Biochemist: A tryptophan sits on a loop just ahead of a strand in our target, a bacterial 3-oxoacyl-[acyl-carrier-protein] reductase.

The target is MCAHNWGRIVNITSVAGVMGGYGQTSYGAAKAGLISLAKSVAIEGARFGITANAVLVGIANTDAYLGLPEAVRQRVEKRTAFNRPAEPQDIANAVAYLVSDEAQYMTGAVINMLGGLDLFLF

The starting minibinder is SRLRRVRPAPLDADRRRLEPAGVPSDRGHAVVTRDDPLLLVLLELLRVGEDRQGLAQIVAWRDGDRTRIVVIVIAVTGDRVRATAVEIEVS

Predicted starting complex, target first:
Amino acid sequence: MCAHNWGRIVNITSVAGVMGGYGQTSYGAAKAGLISLAKSVAIEGARFGITANAVLVGIANTDAYLGLPEAVRQRVEKRTAFNRPAEPQDIANAVAYLVSDEAQYMTGAVINMLGGLDLFLF
Amino acid sequence: SRLRRVRPAPLDADRRRLEPAGVPSDRGHAVVTRDDPLLLVLLELLRVGEDRQGLAQIVAWRDGDRTRIVVIVIAVTGDRVRATAVEIEVS
């Protein structure tokens, strides 16, 4: 099979929503929408050699994150398996794979980059 | 020789690919490495989106023998939506 079309779509859910979404309303809706959108595009794009995936980012070592009070940062970091935020490089590595030729069969996937954050109950 | 600076797309630029015709109907091939511009764009995207409930989308397609990559930062604040697009060139 020869693909004359090629495309990669990667939706990254924002960590800013985690920090601003202690109320959870707009963050939860936007996150779910990006996941659903990736899956819909994956279905519609497959015949054109397009893959579409979502990357779930929990906390990442960004300037916005570093601007939070240390006590808040230590609390959320403790909830990860690594006791630290992800580095932007960690997310970039996942994206680099998803846009590579080698990722040609990965579509409609939700890539967990939460560092175990979703494995701990409150 | 690998890392090349590219101009950012205007805030209201583009559109032929994502909205009007949907999926781009092009071809090409890409070279993606750990030290390539995609990493730098992602790092800048994360830095730029820090002050917002930012959402990011990376769209890559081939144009001839080049891979075109656009990073779209989508900021949602209440009921407002802003988008910033940055195009990078992969060598």

How do they meet?

Structural biologist: Binder strand 2 pairs with the target strand following that tryptophan, Trp6, while binder helix 1 lies against target residues Pro88 to Ala96. Every structure and outcome here is computed, with nothing measured in an assay.

Biochemist: I'll name binder swaps, then the target residues they face. In Leu46Phe/Arg52Leu/Gly54Ser, the helix leucine rests on Thr62 and Pro88, while the loop arginine and glycine graze Ala16 and Ser14. Is the mutant predicted to be less sticky?

Structural biologist: No, about equally sticky, so the start remains our baseline. The pose shifts: Phe46 meets Pro88, Ile91, Ala92 and Val95, and Leu52 meets Thr62. Losses elsewhere may offset that.

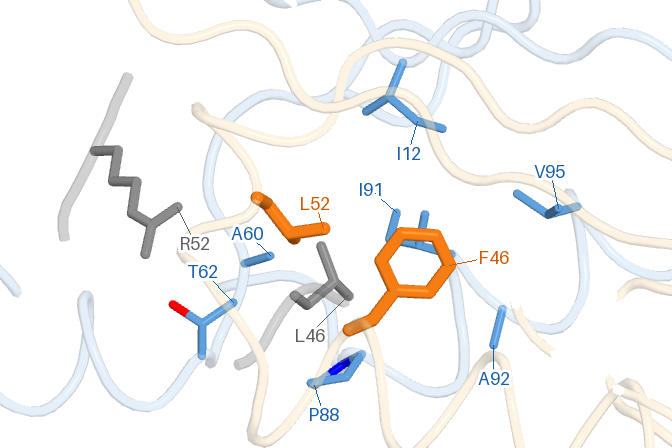
Leu46Phe/Arg52Leu near Thr62, Pro88, Ile91 and Val95, with old side chains gray, new ones orange and target residues blue. Dashes in these pictures mark polar contacts in a single prediction; a bond that most other predictions lack is treated as absent in the text.

Biochemist: Is Arg52Pro alone, replacing that light touch on Ala16, predicted to bind worse?

Structural biologist: No, comparably, and the baseline stays. Proline only brushes Tyr27 in a shifted pose, so the arginine probably contributes little.

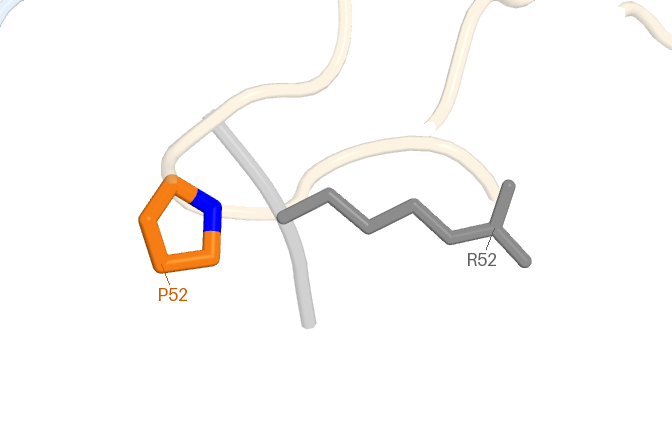
Arg52Pro, with no target residue close enough to draw.

Biochemist: Take Leu42Ile/Leu55Asn/Arg62Trp. Helix Leu42 contacts Ile91 and Ala92; on strand 2, Leu55 contacts Leu34, and Arg62 lies against Trp6, forming a salt bridge with Asp101. Does it at least match the baseline?

Structural biologist: No, its predicted binding falls far short, with no reliable pose. Losing the salt bridge or the leucine packing could be responsible.

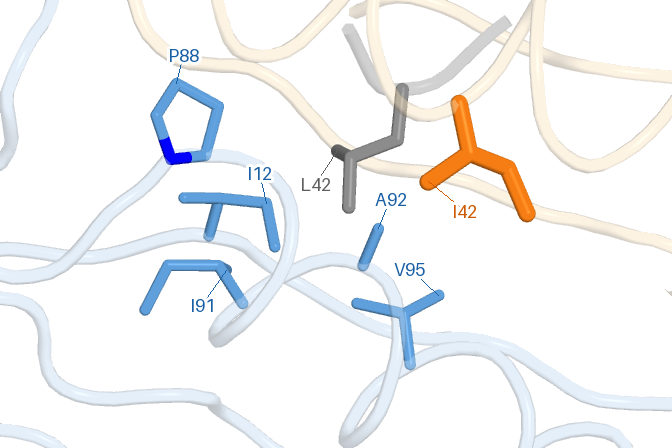
Leu42Ile near Ile12, Ile91 and Ala92.

Biochemist: In helix 1, Leu39Arg/Leu43Ala/Gly49Gln replaces a leucine skimming Gln89 and Ala92, another against Pro88, and a glycine grazing Ala16. Does predicted affinity rise or fall?

Structural biologist: It rises greatly, making this the baseline. The pose shifts, Arg39 hydrogen-bonds to Asn93 and leans on Ala96, Ala43 fits against Pro88 and Gln89, and Gln49 bonds backbone to backbone with Ala64. A smaller side chain may let the helix settle, but the swaps' effects can't be separated.

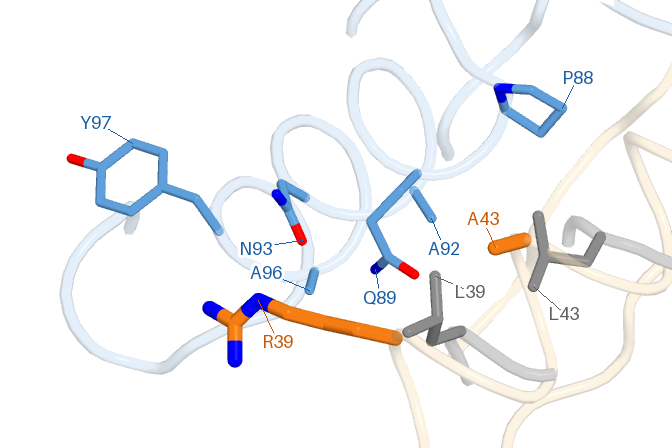
Leu39Arg/Leu43Ala near Pro88, Gln89, Asn93 and Ala96.

Biochemist: Trp61Ile/Arg62Tyr replaces a strand tryptophan hardly touching Trp6 and Gly7, and the arginine paired with Asp101. Less sticky in the model?

Structural biologist: Yes, far less, without a dependable pose. Tyrosine can't supply the positive charge, which may explain it.

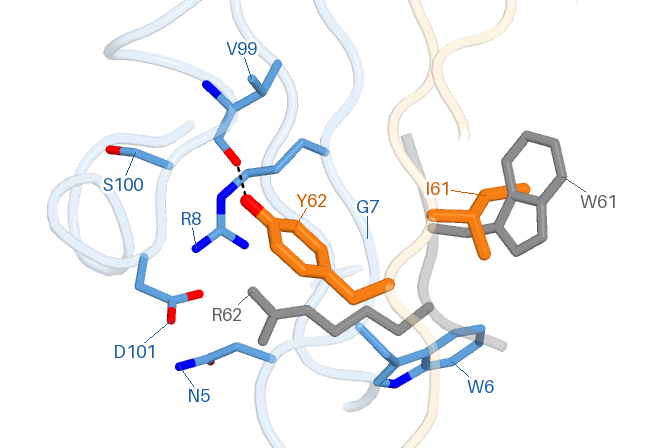
Trp61Ile/Arg62Tyr near Trp6, Gly7 and Asp101.

Biochemist: Consider Leu46Val/Leu55Met/Arg62Ser. Leu46 now covers Pro88, Ile91 and Ala92, Leu55 grazes Ile12, and Arg62 holds Trp6 and Asp101. Is predicted binding worse?

Structural biologist: Yes, much worse, with no trustworthy pose. Valine may underfill its patch, and serine has neither arginine's reach nor its charge.

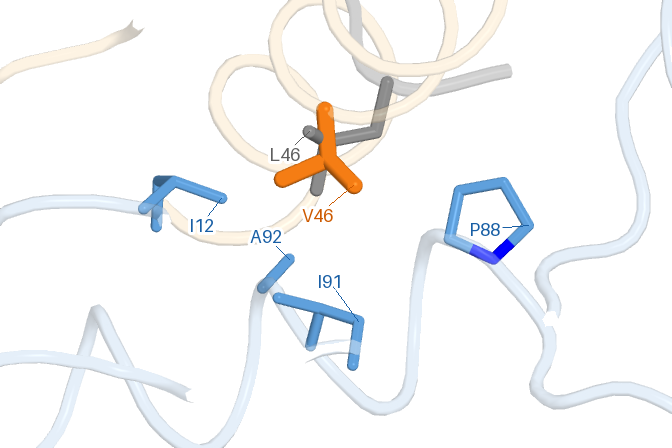
Leu46Val near Ile12, Pro88, Ile91 and Ala92.

Biochemist: Leu55Phe/Arg62Phe puts rings where those strand residues meet Ile12, Trp6 and Asp101. Does it reach the baseline's predicted level?

Structural biologist: No, nowhere near, and its placement is uncertain. A ring beside Trp6 apparently can't replace the salt bridge, though Phe55 might also interfere.

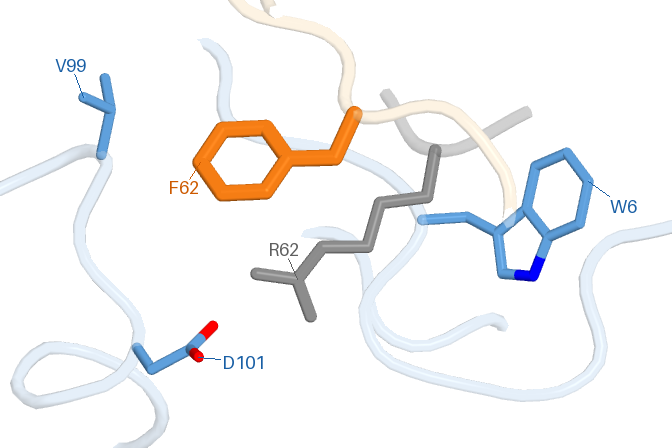
Arg62Phe near Trp6, Val99 and Asp101.

Biochemist: Leu46Ile/Val90Leu alters the leucine on Pro88, Ile91 and Ala92, and a strand 4 valine with no lasting target contact. Is affinity gained or lost?

Structural biologist: Gained, by prediction, so both carry forward. Ile46 keeps the same partners and Leu90 remains off the interface. Binder Leu42 picks up Ala96, but the contacts don't clearly explain the gain.

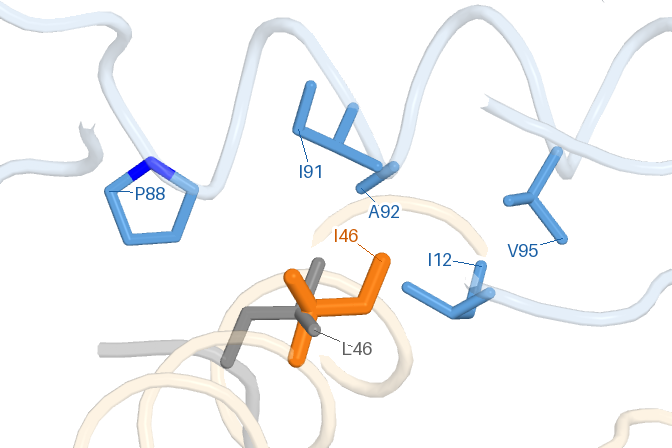
Leu46Ile near Pro88, Ile91, Ala92 and Val95.

Biochemist: With Gln57Asn/Arg62Met, the strand glutamine starts against Ile9, hydrogen-bonded to Asn11, and the arginine contacts His4, Trp6 and Asp101. Is it expected to be less sticky?

Structural biologist: Yes, far less. Asn57 keeps the hydrogen bond but loses Ile9; Met62 keeps Trp6 but loses His4 and Asp101. Packing on the tryptophan seems insufficient, although the shorter Asn57 may share the blame.

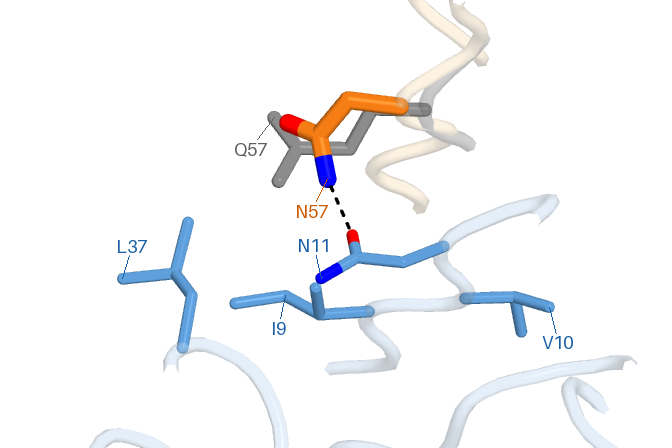
Gln57Asn near Ile9, Asn11 and Leu37.

Biochemist: And Gln57Arg alone, at that spot by Ile9 and Asn11? Worse predicted binding?

Structural biologist: No, comparable, so glutamine stays. Arginine keeps both partners and adds Leu37, suggesting that either long polar side chain serves.

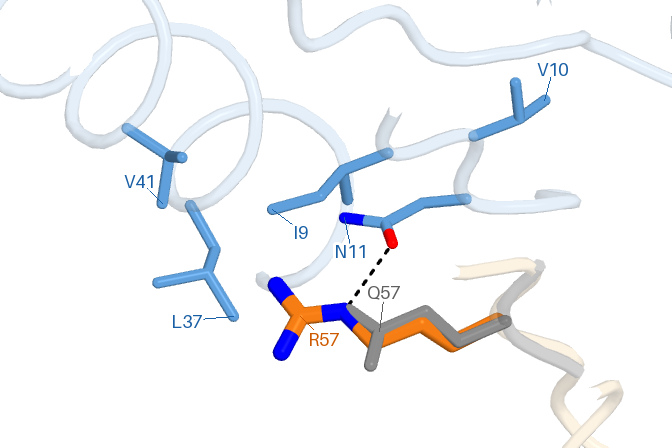
Gln57Arg near Ile9, Asn11 and Leu37.

Biochemist: In the loop, Glu50Leu/Arg52Leu replaces a glutamate against the target's Val57 and Ala60, and an arginine with no stable partner. Does it clear the baseline's bar?

Structural biologist: Yes, it's predicted to surpass it, and becomes the baseline. Leu50 keeps Val57, Leu52 has no steady partner here, and binder Ile46 reaches Ile12 but leaves Pro88. Leucine plausibly suits these nonpolar surroundings better than glutamate.

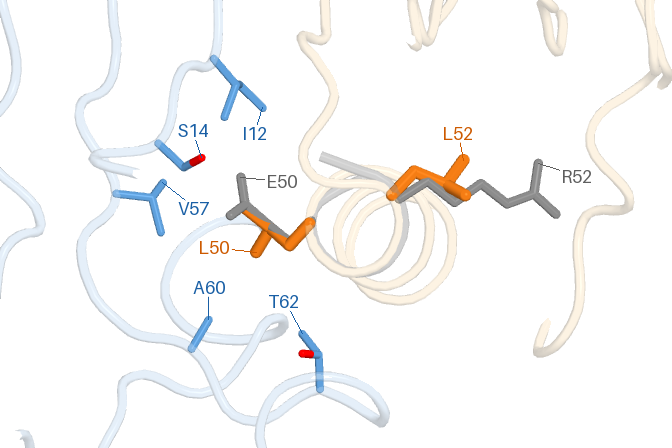
Glu50Leu/Arg52Leu near Ile12, Val57, Ala60 and Thr62.

Biochemist: Arg39Pro/Arg47Gln changes helix arginines, the first touching Gln89, Asn93 and Ala96, the second touching Pro88 and hydrogen-bonding to Asn61's backbone. Which way does computed affinity move?

Structural biologist: Down. Pro39 loses Asn93 and Gln47 loses Asn61. Arginine's reach probably helps, and proline may also strain the helix.

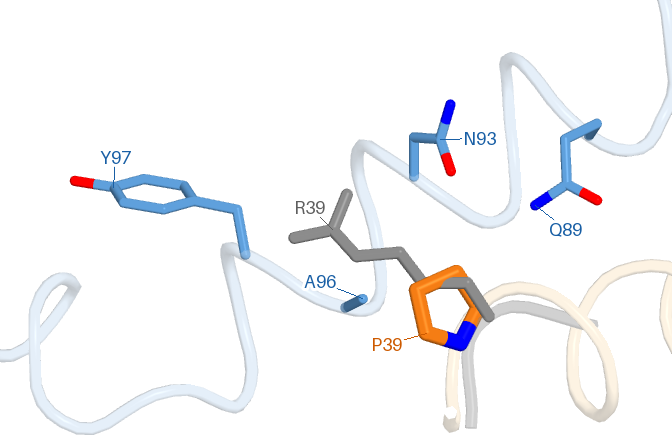
Arg39Pro near Gln89, Asn93 and Ala96.

Biochemist: Take Asp51Asn/Ala60Gln/Trp61Glu. The loop aspartate hydrogen-bonds with Thr62, Asp63 and Ala64, despite Asp63's like charge. The strand alanine touches Trp6 and pairs with Arg8's backbone; the tryptophan grazes Trp6. Less sticky, as modelled?

Structural biologist: Yes, far less, with no convincing pose. Any relief of repulsion doesn't show; glutamine might crowd the strand pairing, but the cause is unresolved.

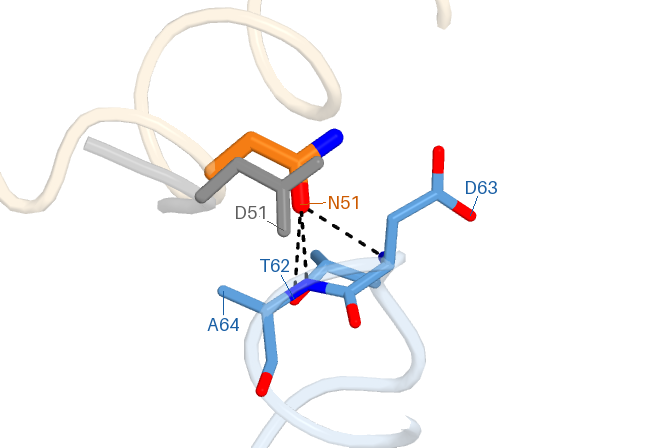
Asp51Asn near Thr62, Asp63 and Ala64.

Biochemist: Leu40Glu changes a helix residue just brushing Gln89. Is it predicted to bind worse?

Structural biologist: No, about the same, and leucine stays. Glutamate also only brushes Gln89, so this position seems peripheral.

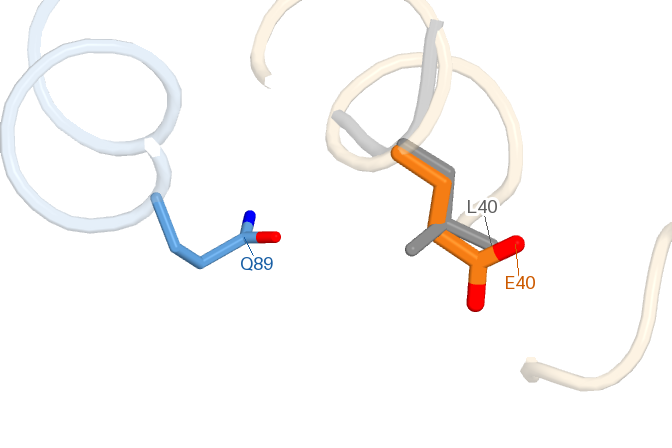
Leu40Glu near Gln89.

Biochemist: Ile46Phe enlarges the helix residue on Ile12, Ile91 and Ala92. Is it at least as good as the baseline?

Structural biologist: Yes, predicted binding is better, and we carry it forward. The ring keeps those partners and adds Val95, probably filling the hydrophobic patch more fully. Phenylalanine brought no net gain earlier, but with different accompanying swaps and another baseline.

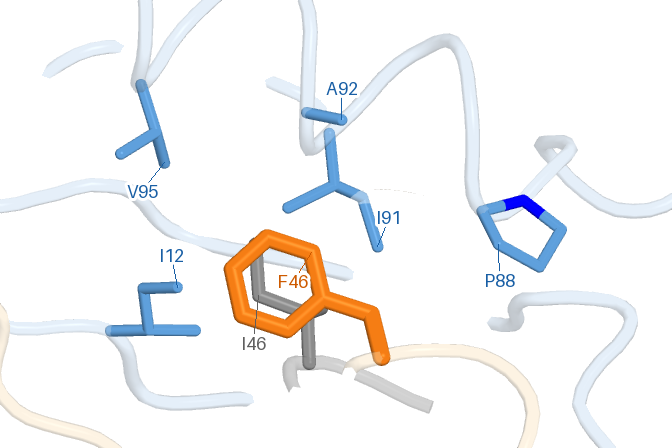
Ile46Phe near Ile12, Ile91, Ala92 and Val95.

Biochemist: In Ala43Ile/Leu52Arg, the helix alanine contacts Gln89, and the loop leucine now nestles against Ala64, Tyr65 and Leu68. Does predicted affinity gain or lose?

Structural biologist: It loses. Ile43 adds Pro88, while Arg52 makes backbone hydrogen bonds with Ser14 and Ala16 but abandons Ala64 and Tyr65. Lost nonpolar packing or extra bulk under the helix could explain it.

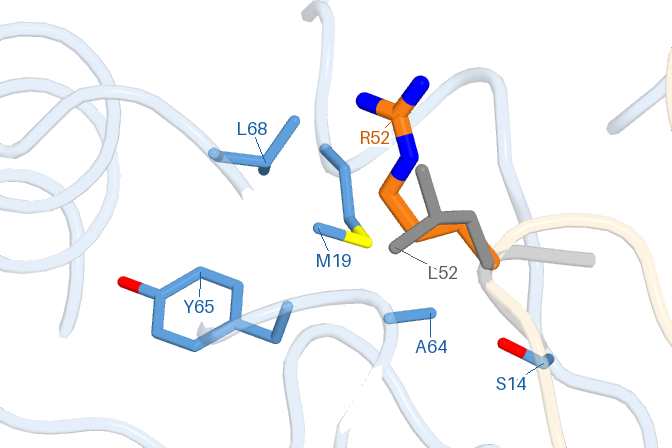
Leu52Arg near Ser14, Ala64, Tyr65 and Leu68.

Biochemist: Consider Pro20Val/Leu50Arg/Ala75Glu. The loop proline and strand 3 alanine lack steady target contacts, and the loop leucine skims Thr62, Ala64 and Ile91. Is it computed to be less sticky?

Structural biologist: Yes, far less. Arg50 only grazes Ala64, and binder Leu52 loses Tyr65. Such small changes hardly explain the drop; the other swaps might disturb the binder's fold.

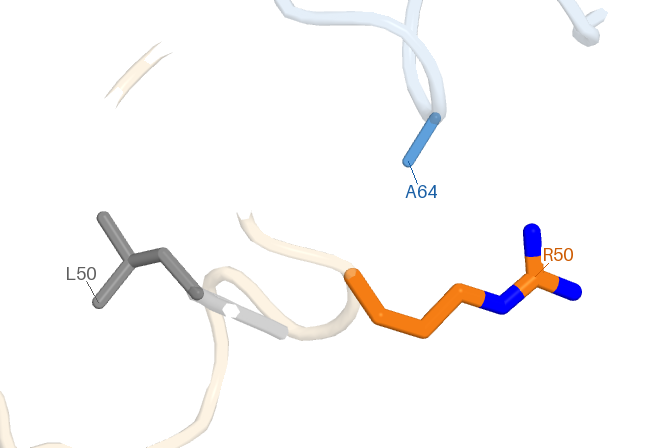
Leu50Arg near Ala64, with the old binder laid onto the new pose.

Biochemist: Which design comes out best overall?

Structural biologist: The one carrying Leu39Arg/Leu43Ala/Leu46Phe/Gly49Gln/Glu50Leu/Arg52Leu/Val90Leu, predicted to bind far better than the start, with a confidently modelled interface.

Its sequence is SRLRRVRPAPLDADRRRLEPAGVPSDRGHAVVTRDDPLRLVLAELFRVQLDLQGLAQIVAWRDGDRTRIVVIVIAVTGDRVRATAVEIELS

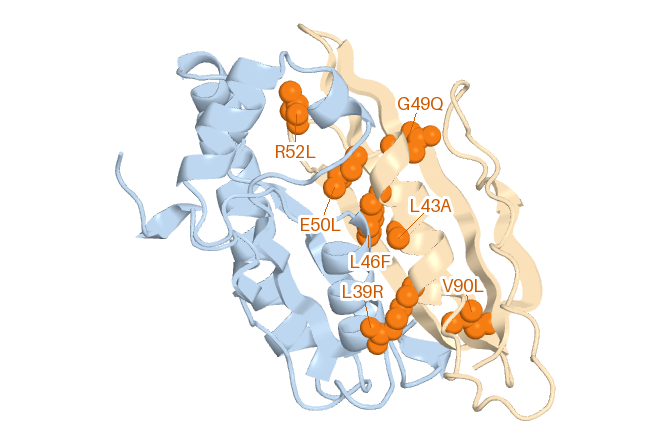
The whole final complex, target pale blue and binder pale orange, with side chains differing from the start as orange spheres.

Biochemist: So what does this target want?

Structural biologist: The predictions favor a strand pairing binder Ala56, Ile58 and Ala60 with target Ile12, Val10 and Arg8, with glutamine or arginine at 57 bonding to Asn11. They favor keeping binder Arg62 against Trp6 and Asp101: every mutant replacing it fares far worse, though none changes it alone.

On the binder's helix, they favor Leu42 and a large hydrophobe, Phe46, over the target's Ile12, Ile91, Ala92 and Val95 patch, a small residue at 43, and arginines at 39 and 47 reaching target Asn93 and Asp63. In its loop, they favor leucines at 50 and 52, the latter against target Tyr65 and Leu68. On the evidence of combined swaps, they disfavor charge at those loop positions, proline at 39, bulk at 43 or 60, and an uncharged residue at 62.